Biochemist: What surface does this nanobody cover on its target, the antitoxin Xre/MbcA/ParS-like toxin-binding domain-containing protein from Xanthomonadaceae?

The target sequence is: MTPQALERRVLALAAGIVADPEKIDAWYRSDPIAVLGGRTAQTLVAAGAGHEVVGFLLDVLRLERTS

The starting nanobody is: QVQLQESGGGLVQAGGSLRLSCAASGQISRILYLGWFRQAPGKEREFVALISTVRGTRYYADSVQGRFTISRDNAETTVYLQMNSLKPEDTAVYYCAALEIPRGGLSPSYIYWGQGTQVTVSS

The predicted pose of the binder on its target:
Amino acid sequence: MTPQALERRVLALAAGIVADPEKIDAWYRSDPIAVLGGRTAQTLVAAGAGHEVVGFLLDVLRLERTS
Amino acid sequence: QVQLQESGGGLVQAGGSLRLSCAASGQISRILYLGWFRQAPGKEREFVALISTVRGTRYYADSVQGRFTISRDNAETTVYLQMNSLKPEDTAVYYCAALEIPRGGLSPSYIYWGQGTQVTVSS
Repeated sequence: MTPQALERRVLALAAGIVADPEKIDAWYRSDPIAVLGGRTAQTLVAAGAGHEVVGFLLDVLRLERTS
Repeated sequence: QVQLQESGGGLVQAGGSLRLSCAASGQISRILYLGWFRQAPGKEREFVALISTVRGTRYYADSVQGRFTISRDNAETTVYLQMNSLKPEDTAVYYCAALEIPRGGLSPSYIYWGQGTQVTVSS
């Protein structure tokens, strides 16, 4: 999967959790993900590790739906 | 309100092993991660190991990868940290942590902390 395709999937999954596109964009570019080495989603996707971001988001989505 | 109760700390010689336990109770439905942070004297509290409550994915700090193993008992909300090949650099107060994620959020916004348990590794 290309980095662009992973980026689109990451942003689509985040949109299932957060309603505000500006907050999604800020998170994508700027928020460290502690369990993924403190790197941002953008950095991880660019480094070929976008599937780790997808896994993280799937956990958050599952928690959102079951709680 | 989440309550965390740690046990298992102590004094051990370098190369030795310890097992920490943490029982989590209370309103845990929004807790995404359970695990451990540590704080050495004069240093900031740092991530050690976390386990996802959803899929059980395990995450480790680089400094402990291959030496420490996090696990949990699915019948109870107890997490364990098996610490092998201990080094003097592992000396710290170890805090159980529960990371709560807010509804509609992408990052844990609040961390519940245990009281901490001292681990001392002598050379």

Structural biologist: It covers the target's C-terminal helix, including Phe56, Asp59, Val60, Leu63 and Glu64, a loop bearing Val35 and Leu36, and a patch formed by Ile17, Val18 and Trp27. Numbering is sequential along each chain, with no antibody scheme. All structures and binding outcomes here are computed predictions, not measurements.

Biochemist: The first step is Leu50Val, in the binder's CDR2, where leucine rests against the target's Val35. What happens?

Structural biologist: It is predicted to boost binding and becomes the working design. Valine keeps that contact, and the binder's Phe47, Leu32 and Arg55 now meet target Val35, Val60 and Arg62, respectively. A shorter side chain may let the surfaces settle closer.

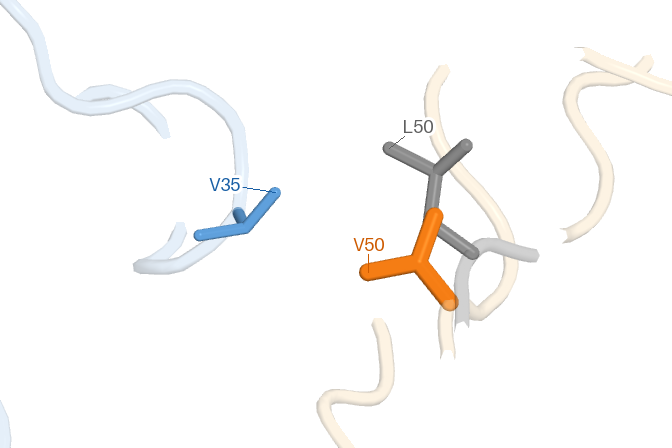
Leu50Val beside target Val35, with the old side chain gray, the new one orange and target residues blue. In every panel, a dashed line is a polar contact in that particular model; the text follows the consensus of the predictions, so the two can differ.

Biochemist: What about Ile28Leu + Tyr33Trp in CDR1? Ile28 has no stable partner, while Tyr33 touches target Val35 and Phe56.

Structural biologist: The pair gives a predicted gain, and both carry forward. Leu28 still lacks a partner, Trp33 lies against target Phe56, and binder Ile101 picks up target Val60. The larger ring might help, but neither substitution can be credited alone.

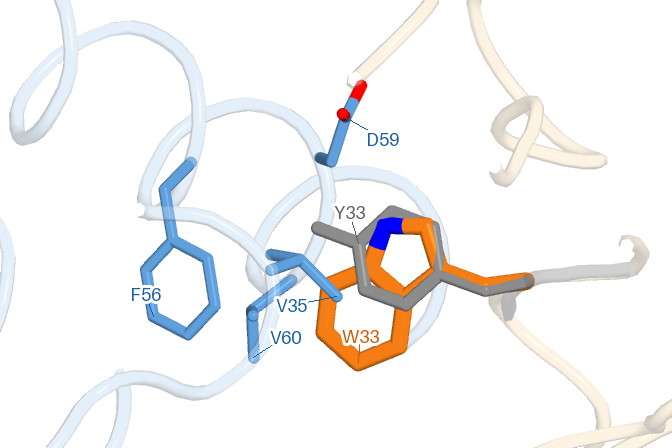
Tyr33Trp with target Val35, Phe56, Asp59 and Val60.

Biochemist: In CDR2, Val54 sits against target Asp59, Arg62 and Leu63. How does Val54Leu fare?

Structural biologist: It brings a large predicted loss, so valine stays. Leucine keeps Arg62 and Leu63 but leaves Asp59, which also loses a hydrogen bond from binder Thr57. The extra length probably displaces the loop.

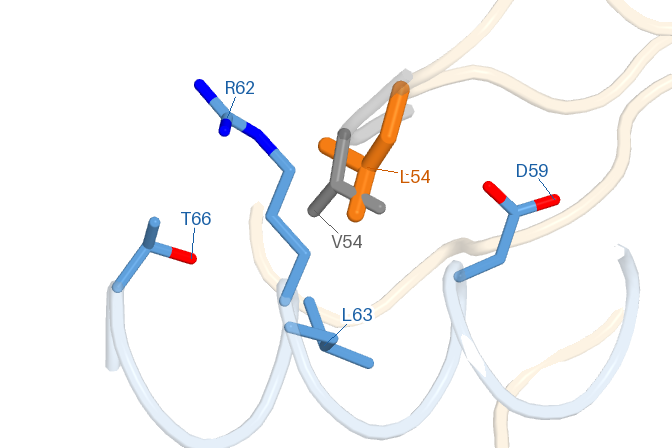
Val54Leu with target Asp59, Arg62, Leu63 and Thr66.

Biochemist: Its neighbor Arg55 forms a salt bridge with target Asp59, hydrogen-bonds to Gly55's backbone and lies along Leu58, Asp59 and Arg62. What does Arg55Leu do?

Structural biologist: Predicted binding is about the same, and arginine remains. Leucine gives up the polar bonds but covers the same three residues, suggesting that packing matters more than charge here.

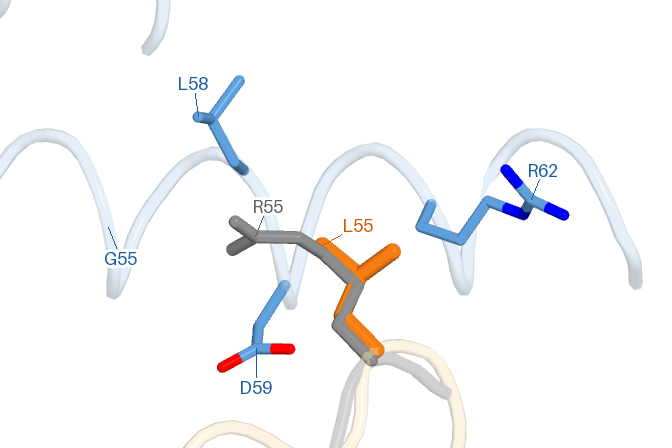
Arg55Leu with target Gly55, Leu58, Asp59 and Arg62.

Biochemist: And Ser52Gly? That CDR2 serine hydrogen-bonds to target Asp59.

Structural biologist: It is predicted to diminish binding sharply and is dropped. Glycine makes no lasting contact, and binder Arg55 lets go of target Gly55 and Leu58. Removing the hydroxyl while adding flexibility may loosen the whole loop.

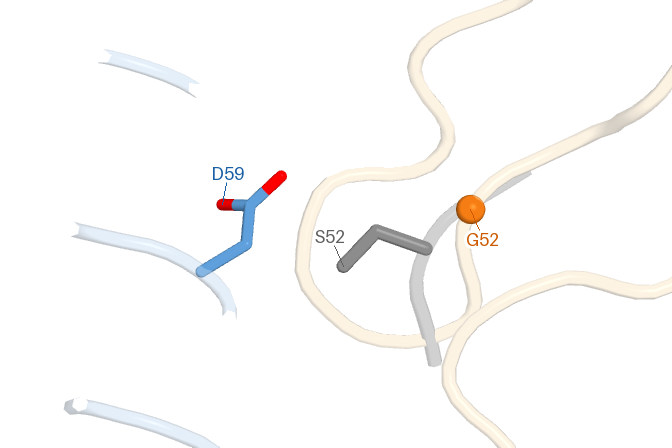
Ser52Gly beside target Asp59.

Biochemist: The binder's Tyr59, also in CDR2, touches target Val35 and Leu36 and hydrogen-bonds to target Asp59. What follows from Tyr59Phe?

Structural biologist: The prediction hardly moves, so tyrosine stays. Phenylalanine keeps both loop contacts and adds target Glu52 and Phe56, perhaps offsetting the missing hydrogen bond.

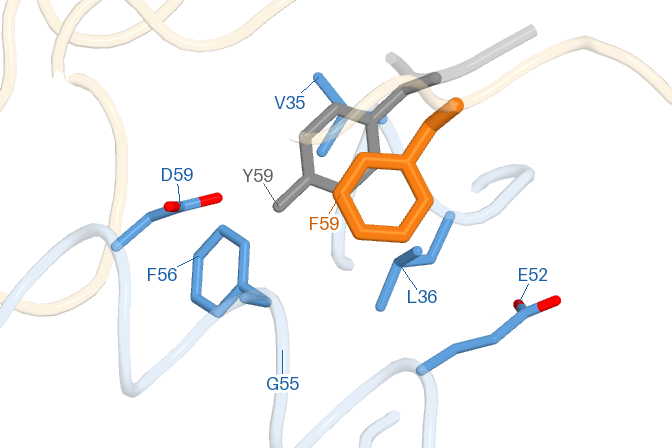
Tyr59Phe with target Val35, Leu36, Glu52, Phe56 and Asp59.

Biochemist: In CDR3, Ile101 leans on target Val60. What comes of Ile101Tyr?

Structural biologist: A predicted gain, which joins the working design. Tyrosine spans target Phe56 and Val60, while binder Trp33 adds contacts with target Val35 and Asp59. Binder Tyr59 trades its bond to Asp59 for one to the target's Glu52 backbone. The new ring plausibly covers this hydrophobic helix face more fully.

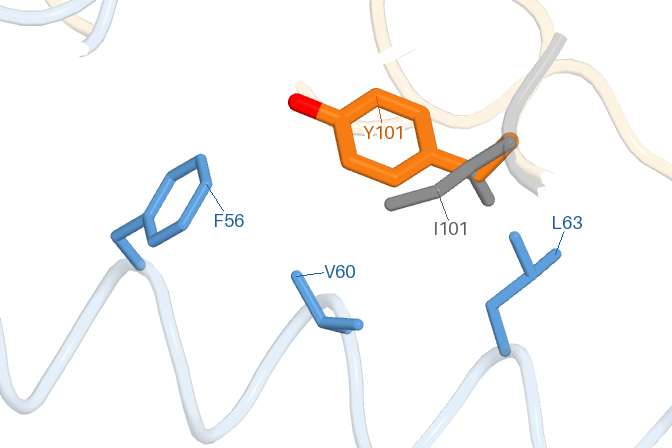
Ile101Tyr with target Phe56, Val60 and Leu63.

Biochemist: So Trp33 now touches target Val35, Phe56 and Asp59, and Tyr101 touches target Phe56 and Val60. What about Trp33Tyr + Tyr101Ile?

Structural biologist: Together they are predicted to diminish binding greatly, and neither is kept. Tyr33 holds Val35 and Phe56, but Ile101 only grazes target Val60 and Leu63. Thinner coverage of the helix is a likely cause, though this step alone cannot divide the blame.

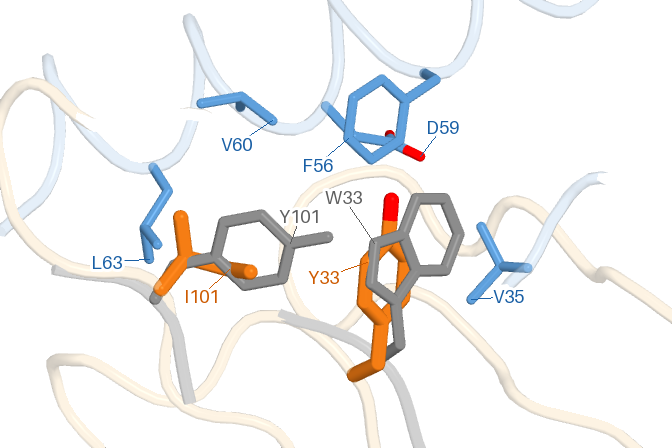
Trp33Tyr + Tyr101Ile with target Val35, Phe56, Asp59, Val60 and Leu63.

Biochemist: How does Ser52Arg do, replacing the serine bonded to target Asp59?

Structural biologist: The predicted loss is large, and serine is retained. The arginine cannot be placed reliably, so there are no contacts to interpret. Its charge would complement aspartate, but the site may be too cramped for it.

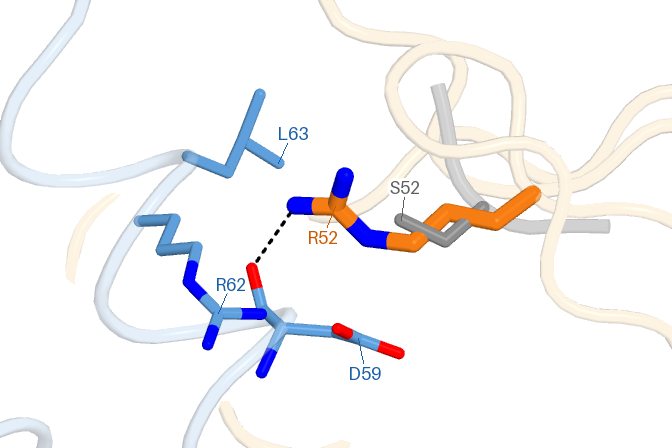
Ser52Arg with target Asp59, Arg62 and Leu63.

Biochemist: Binder Tyr59 currently meets target Val35, Leu36 and Phe56, and bonds to the backbones of Glu52 and Phe56. What does Tyr59Gln change?

Structural biologist: Very little in predicted binding, and it is not adopted. Glutamine keeps only Leu36, while binder Ser52 settles against target Asp59. The contacts don't readily explain why so much can be given up.

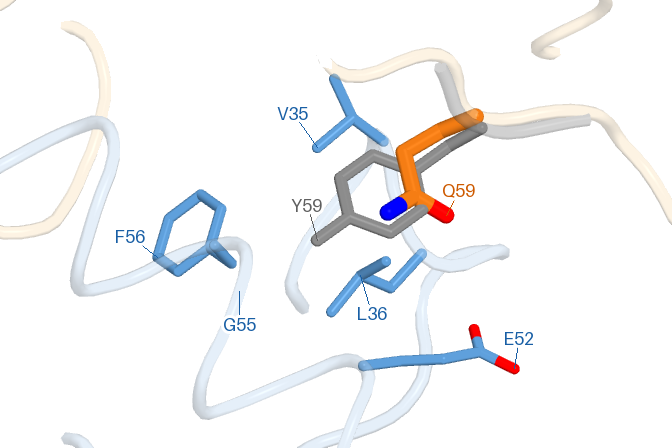
Tyr59Gln with target Val35, Leu36, Glu52 and Phe56.

Biochemist: Gly104 in CDR3 hydrogen-bonds through its backbone to target Glu64. What happens with Gly104Asn?

Structural biologist: Modelled binding holds level, so glycine stays. Asparagine makes the same bond, which is reasonable for an interaction supplied by the main chain.

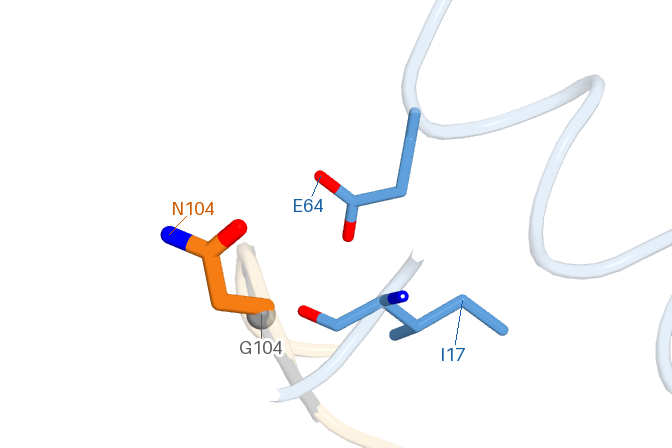
Gly104Asn with target Ile17 and Glu64.

Biochemist: Further along CDR3, Leu106 nestles against target Ile17, Val18 and Trp27. And Leu106Ile?

Structural biologist: That is predicted to be roughly neutral, and leucine remains. Isoleucine keeps those partners and adds target Ala14, Phe56 and Leu57. Either hydrophobic shape seems to serve, and touching more residues need not improve the prediction.

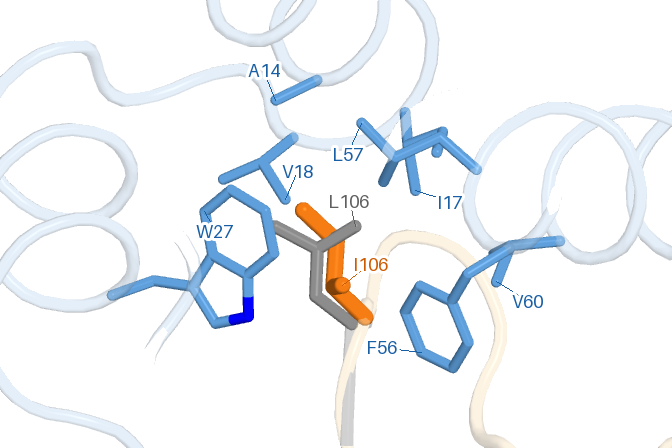
Leu106Ile with target Ala14, Ile17, Val18, Trp27, Phe56 and Leu57.

Biochemist: What about Trp33Val, where the tryptophan lies across target Val35, Phe56 and Asp59?

Structural biologist: It is predicted to diminish binding substantially and is discarded. Valine merely brushes Val35, and the binder's Leu32, Phe47 and Val54 lose target Val60, Val35 and Leu63, respectively. It is probably too small to fill this central space.

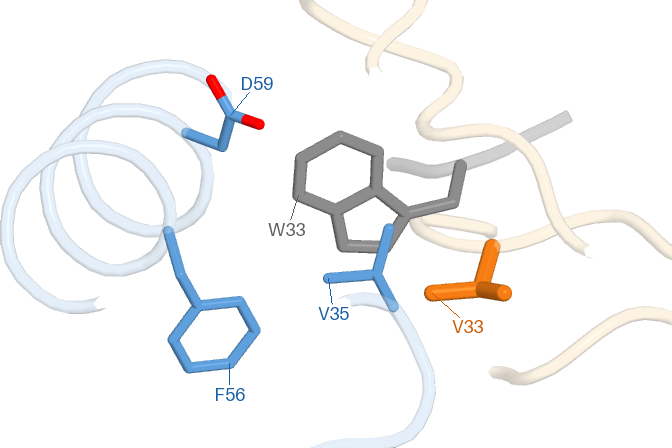
Trp33Val with target Val35, Phe56 and Asp59.

Biochemist: Leu99 in CDR3 only just reaches target Val35. What is the result of Leu99Phe?

Structural biologist: No appreciable predicted change, so the working design stands. Phenylalanine contacts target Ala34 and Val35, and binder Ser107 bonds to target Asp31, but binder Tyr59 loses Val35. These shifts may cancel out.

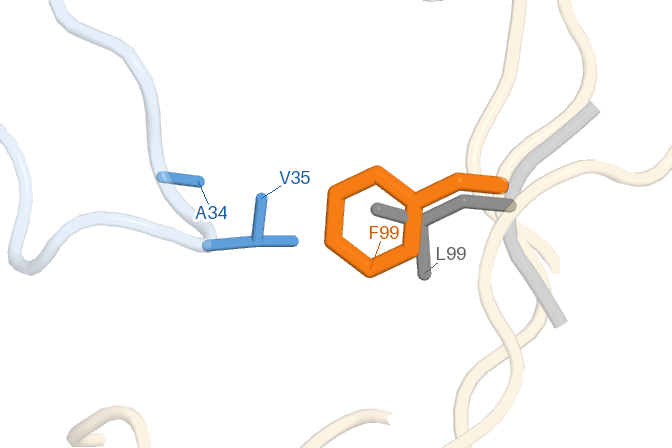
Leu99Phe with target Ala34 and Val35.

Biochemist: And Trp33Tyr alone, again replacing the ring against target Val35, Phe56 and Asp59?

Structural biologist: Binding is expected to be much the same, and tryptophan stays. Tyrosine keeps all three partners and hydrogen-bonds to Asp59. This variant differs from Trp33Tyr + Tyr101Ile only at position 101, which points to removal of Tyr101 as the source of that large predicted loss, at least alongside Tyr33.

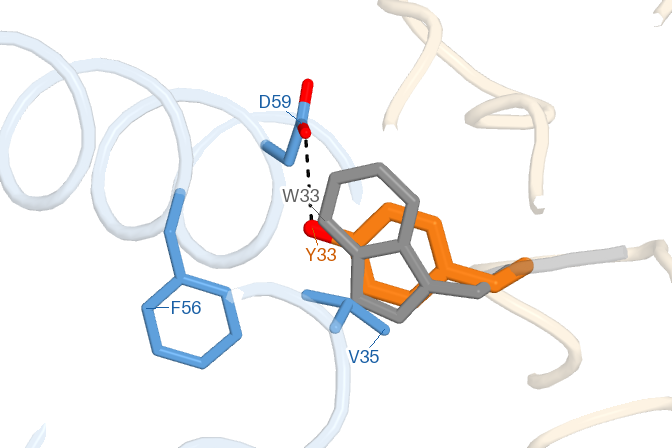
Trp33Tyr with target Val35, Phe56 and Asp59.

Biochemist: In CDR3, Pro102 skims target Glu64, and Gly104 makes its backbone bond to it. How does Pro102Thr + Gly104Ile fare?

Structural biologist: It produces a steep predicted loss and is set aside. Both new residues scarcely reach Glu64, and the backbone bond disappears. Binder Arg30 also loses its salt bridge to Glu64 and its contact with target Leu63. Losing proline's rigidity or putting a branched residue in glycine's place could reshape the loop, and either might be responsible.

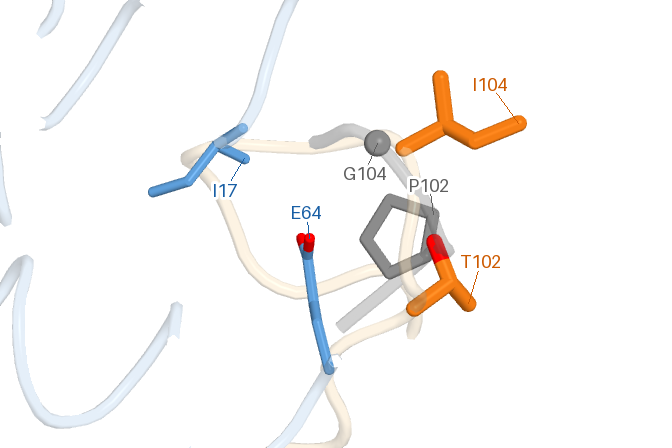
Pro102Thr + Gly104Ile with target Ile17 and Glu64.

Biochemist: Ser29 in CDR1 has glancing contact with target Leu63 and Ser67. What does Ser29Asp do?

Structural biologist: It leaves predicted binding essentially unchanged and is not taken up. Aspartate stays just as peripheral, presumably with its charge in solvent.

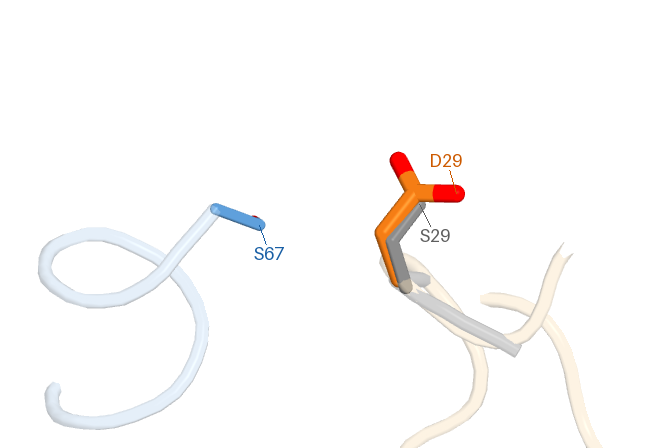
Ser29Asp near target Ser67.

Biochemist: Thr57 in CDR2 hydrogen-bonds to target Asp59. What does Thr57Asp do?

Structural biologist: This substitution is predicted to diminish binding, so threonine stays. The new aspartate sits against Asp59 without that bond, and the two negative charges probably repel. The binder's Arg55 and Tyr59 also lose their bonds to the target backbone at Gly55 and Glu52.

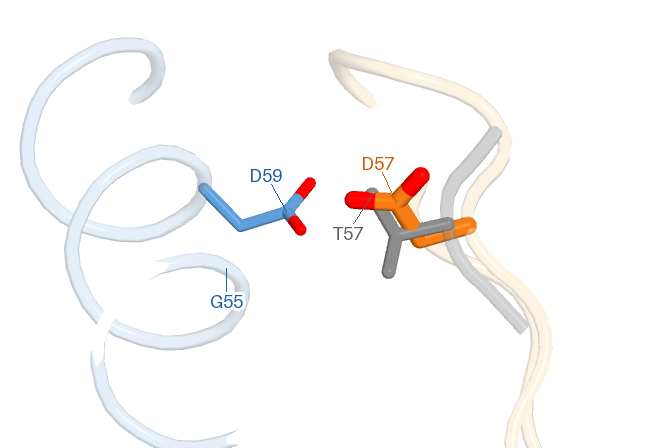
Thr57Asp with target Gly55 and Asp59.

Biochemist: What about Ser52Asn + Tyr59Thr? The serine bonds to target Asp59, while the tyrosine touches target Val35, Leu36 and Phe56 and bonds to the helix backbone.

Structural biologist: That gives a large predicted loss, and neither carries forward. Asn52 still bonds to Asp59, but Thr59 hardly reaches Val35. Binder Arg55 loses target Gly55 and Leu58 and comes near the like charge of Arg62. CDR2 may be shifting, though the two substitutions' effects cannot be separated.

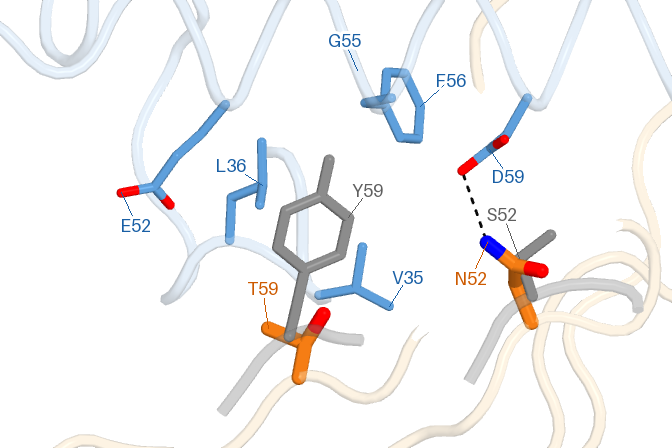
Ser52Asn + Tyr59Thr with target Val35, Leu36, Gly55, Phe56 and Asp59.

Biochemist: Which design comes out best overall?

Structural biologist: The one carrying Ile28Leu + Tyr33Trp + Leu50Val + Ile101Tyr. It shows a large predicted gain over the start, with a confidently modelled interface.

Its sequence is: QVQLQESGGGLVQAGGSLRLSCAASGQLSRILWLGWFRQAPGKEREFVAVISTVRGTRYYADSVQGRFTISRDNAETTVYLQMNSLKPEDTAVYYCAALEYPRGGLSPSYIYWGQGTQVTVSS

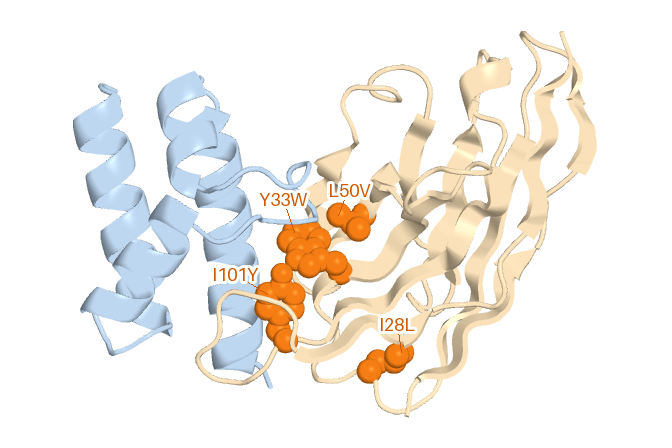
The final complex, with the target pale blue, the binder pale orange and side chains that differ from the start as orange spheres.

Biochemist: Then what does this target want from a binder?

Structural biologist: The predictions favor aromatic cover over the target's Val35, Phe56 and Val60: tyrosine at binder position 101, accompanied by tryptophan or tyrosine at 33, with a compact valine at 50. Around target Asp59, they favor the small hydroxyl side chains of binder Ser52 and Thr57, with valine at 54. Binder Arg30 and the backbone at 104 engage target Glu64, while leucine or isoleucine at 106 covers the target's Trp27 patch. Binder positions 29, 55, 59 and 99 tolerate the single substitutions tried.

In the binder, the predictions argue against valine at 33, leucine at 54, glycine or arginine at 52, and a negative charge at 57. They also disfavor Pro102Thr + Gly104Ile and Ser52Asn + Tyr59Thr as pairs. Overall, they favor broad rings on the target's hydrophobic face and small hydrogen-bond donors beside its aspartate.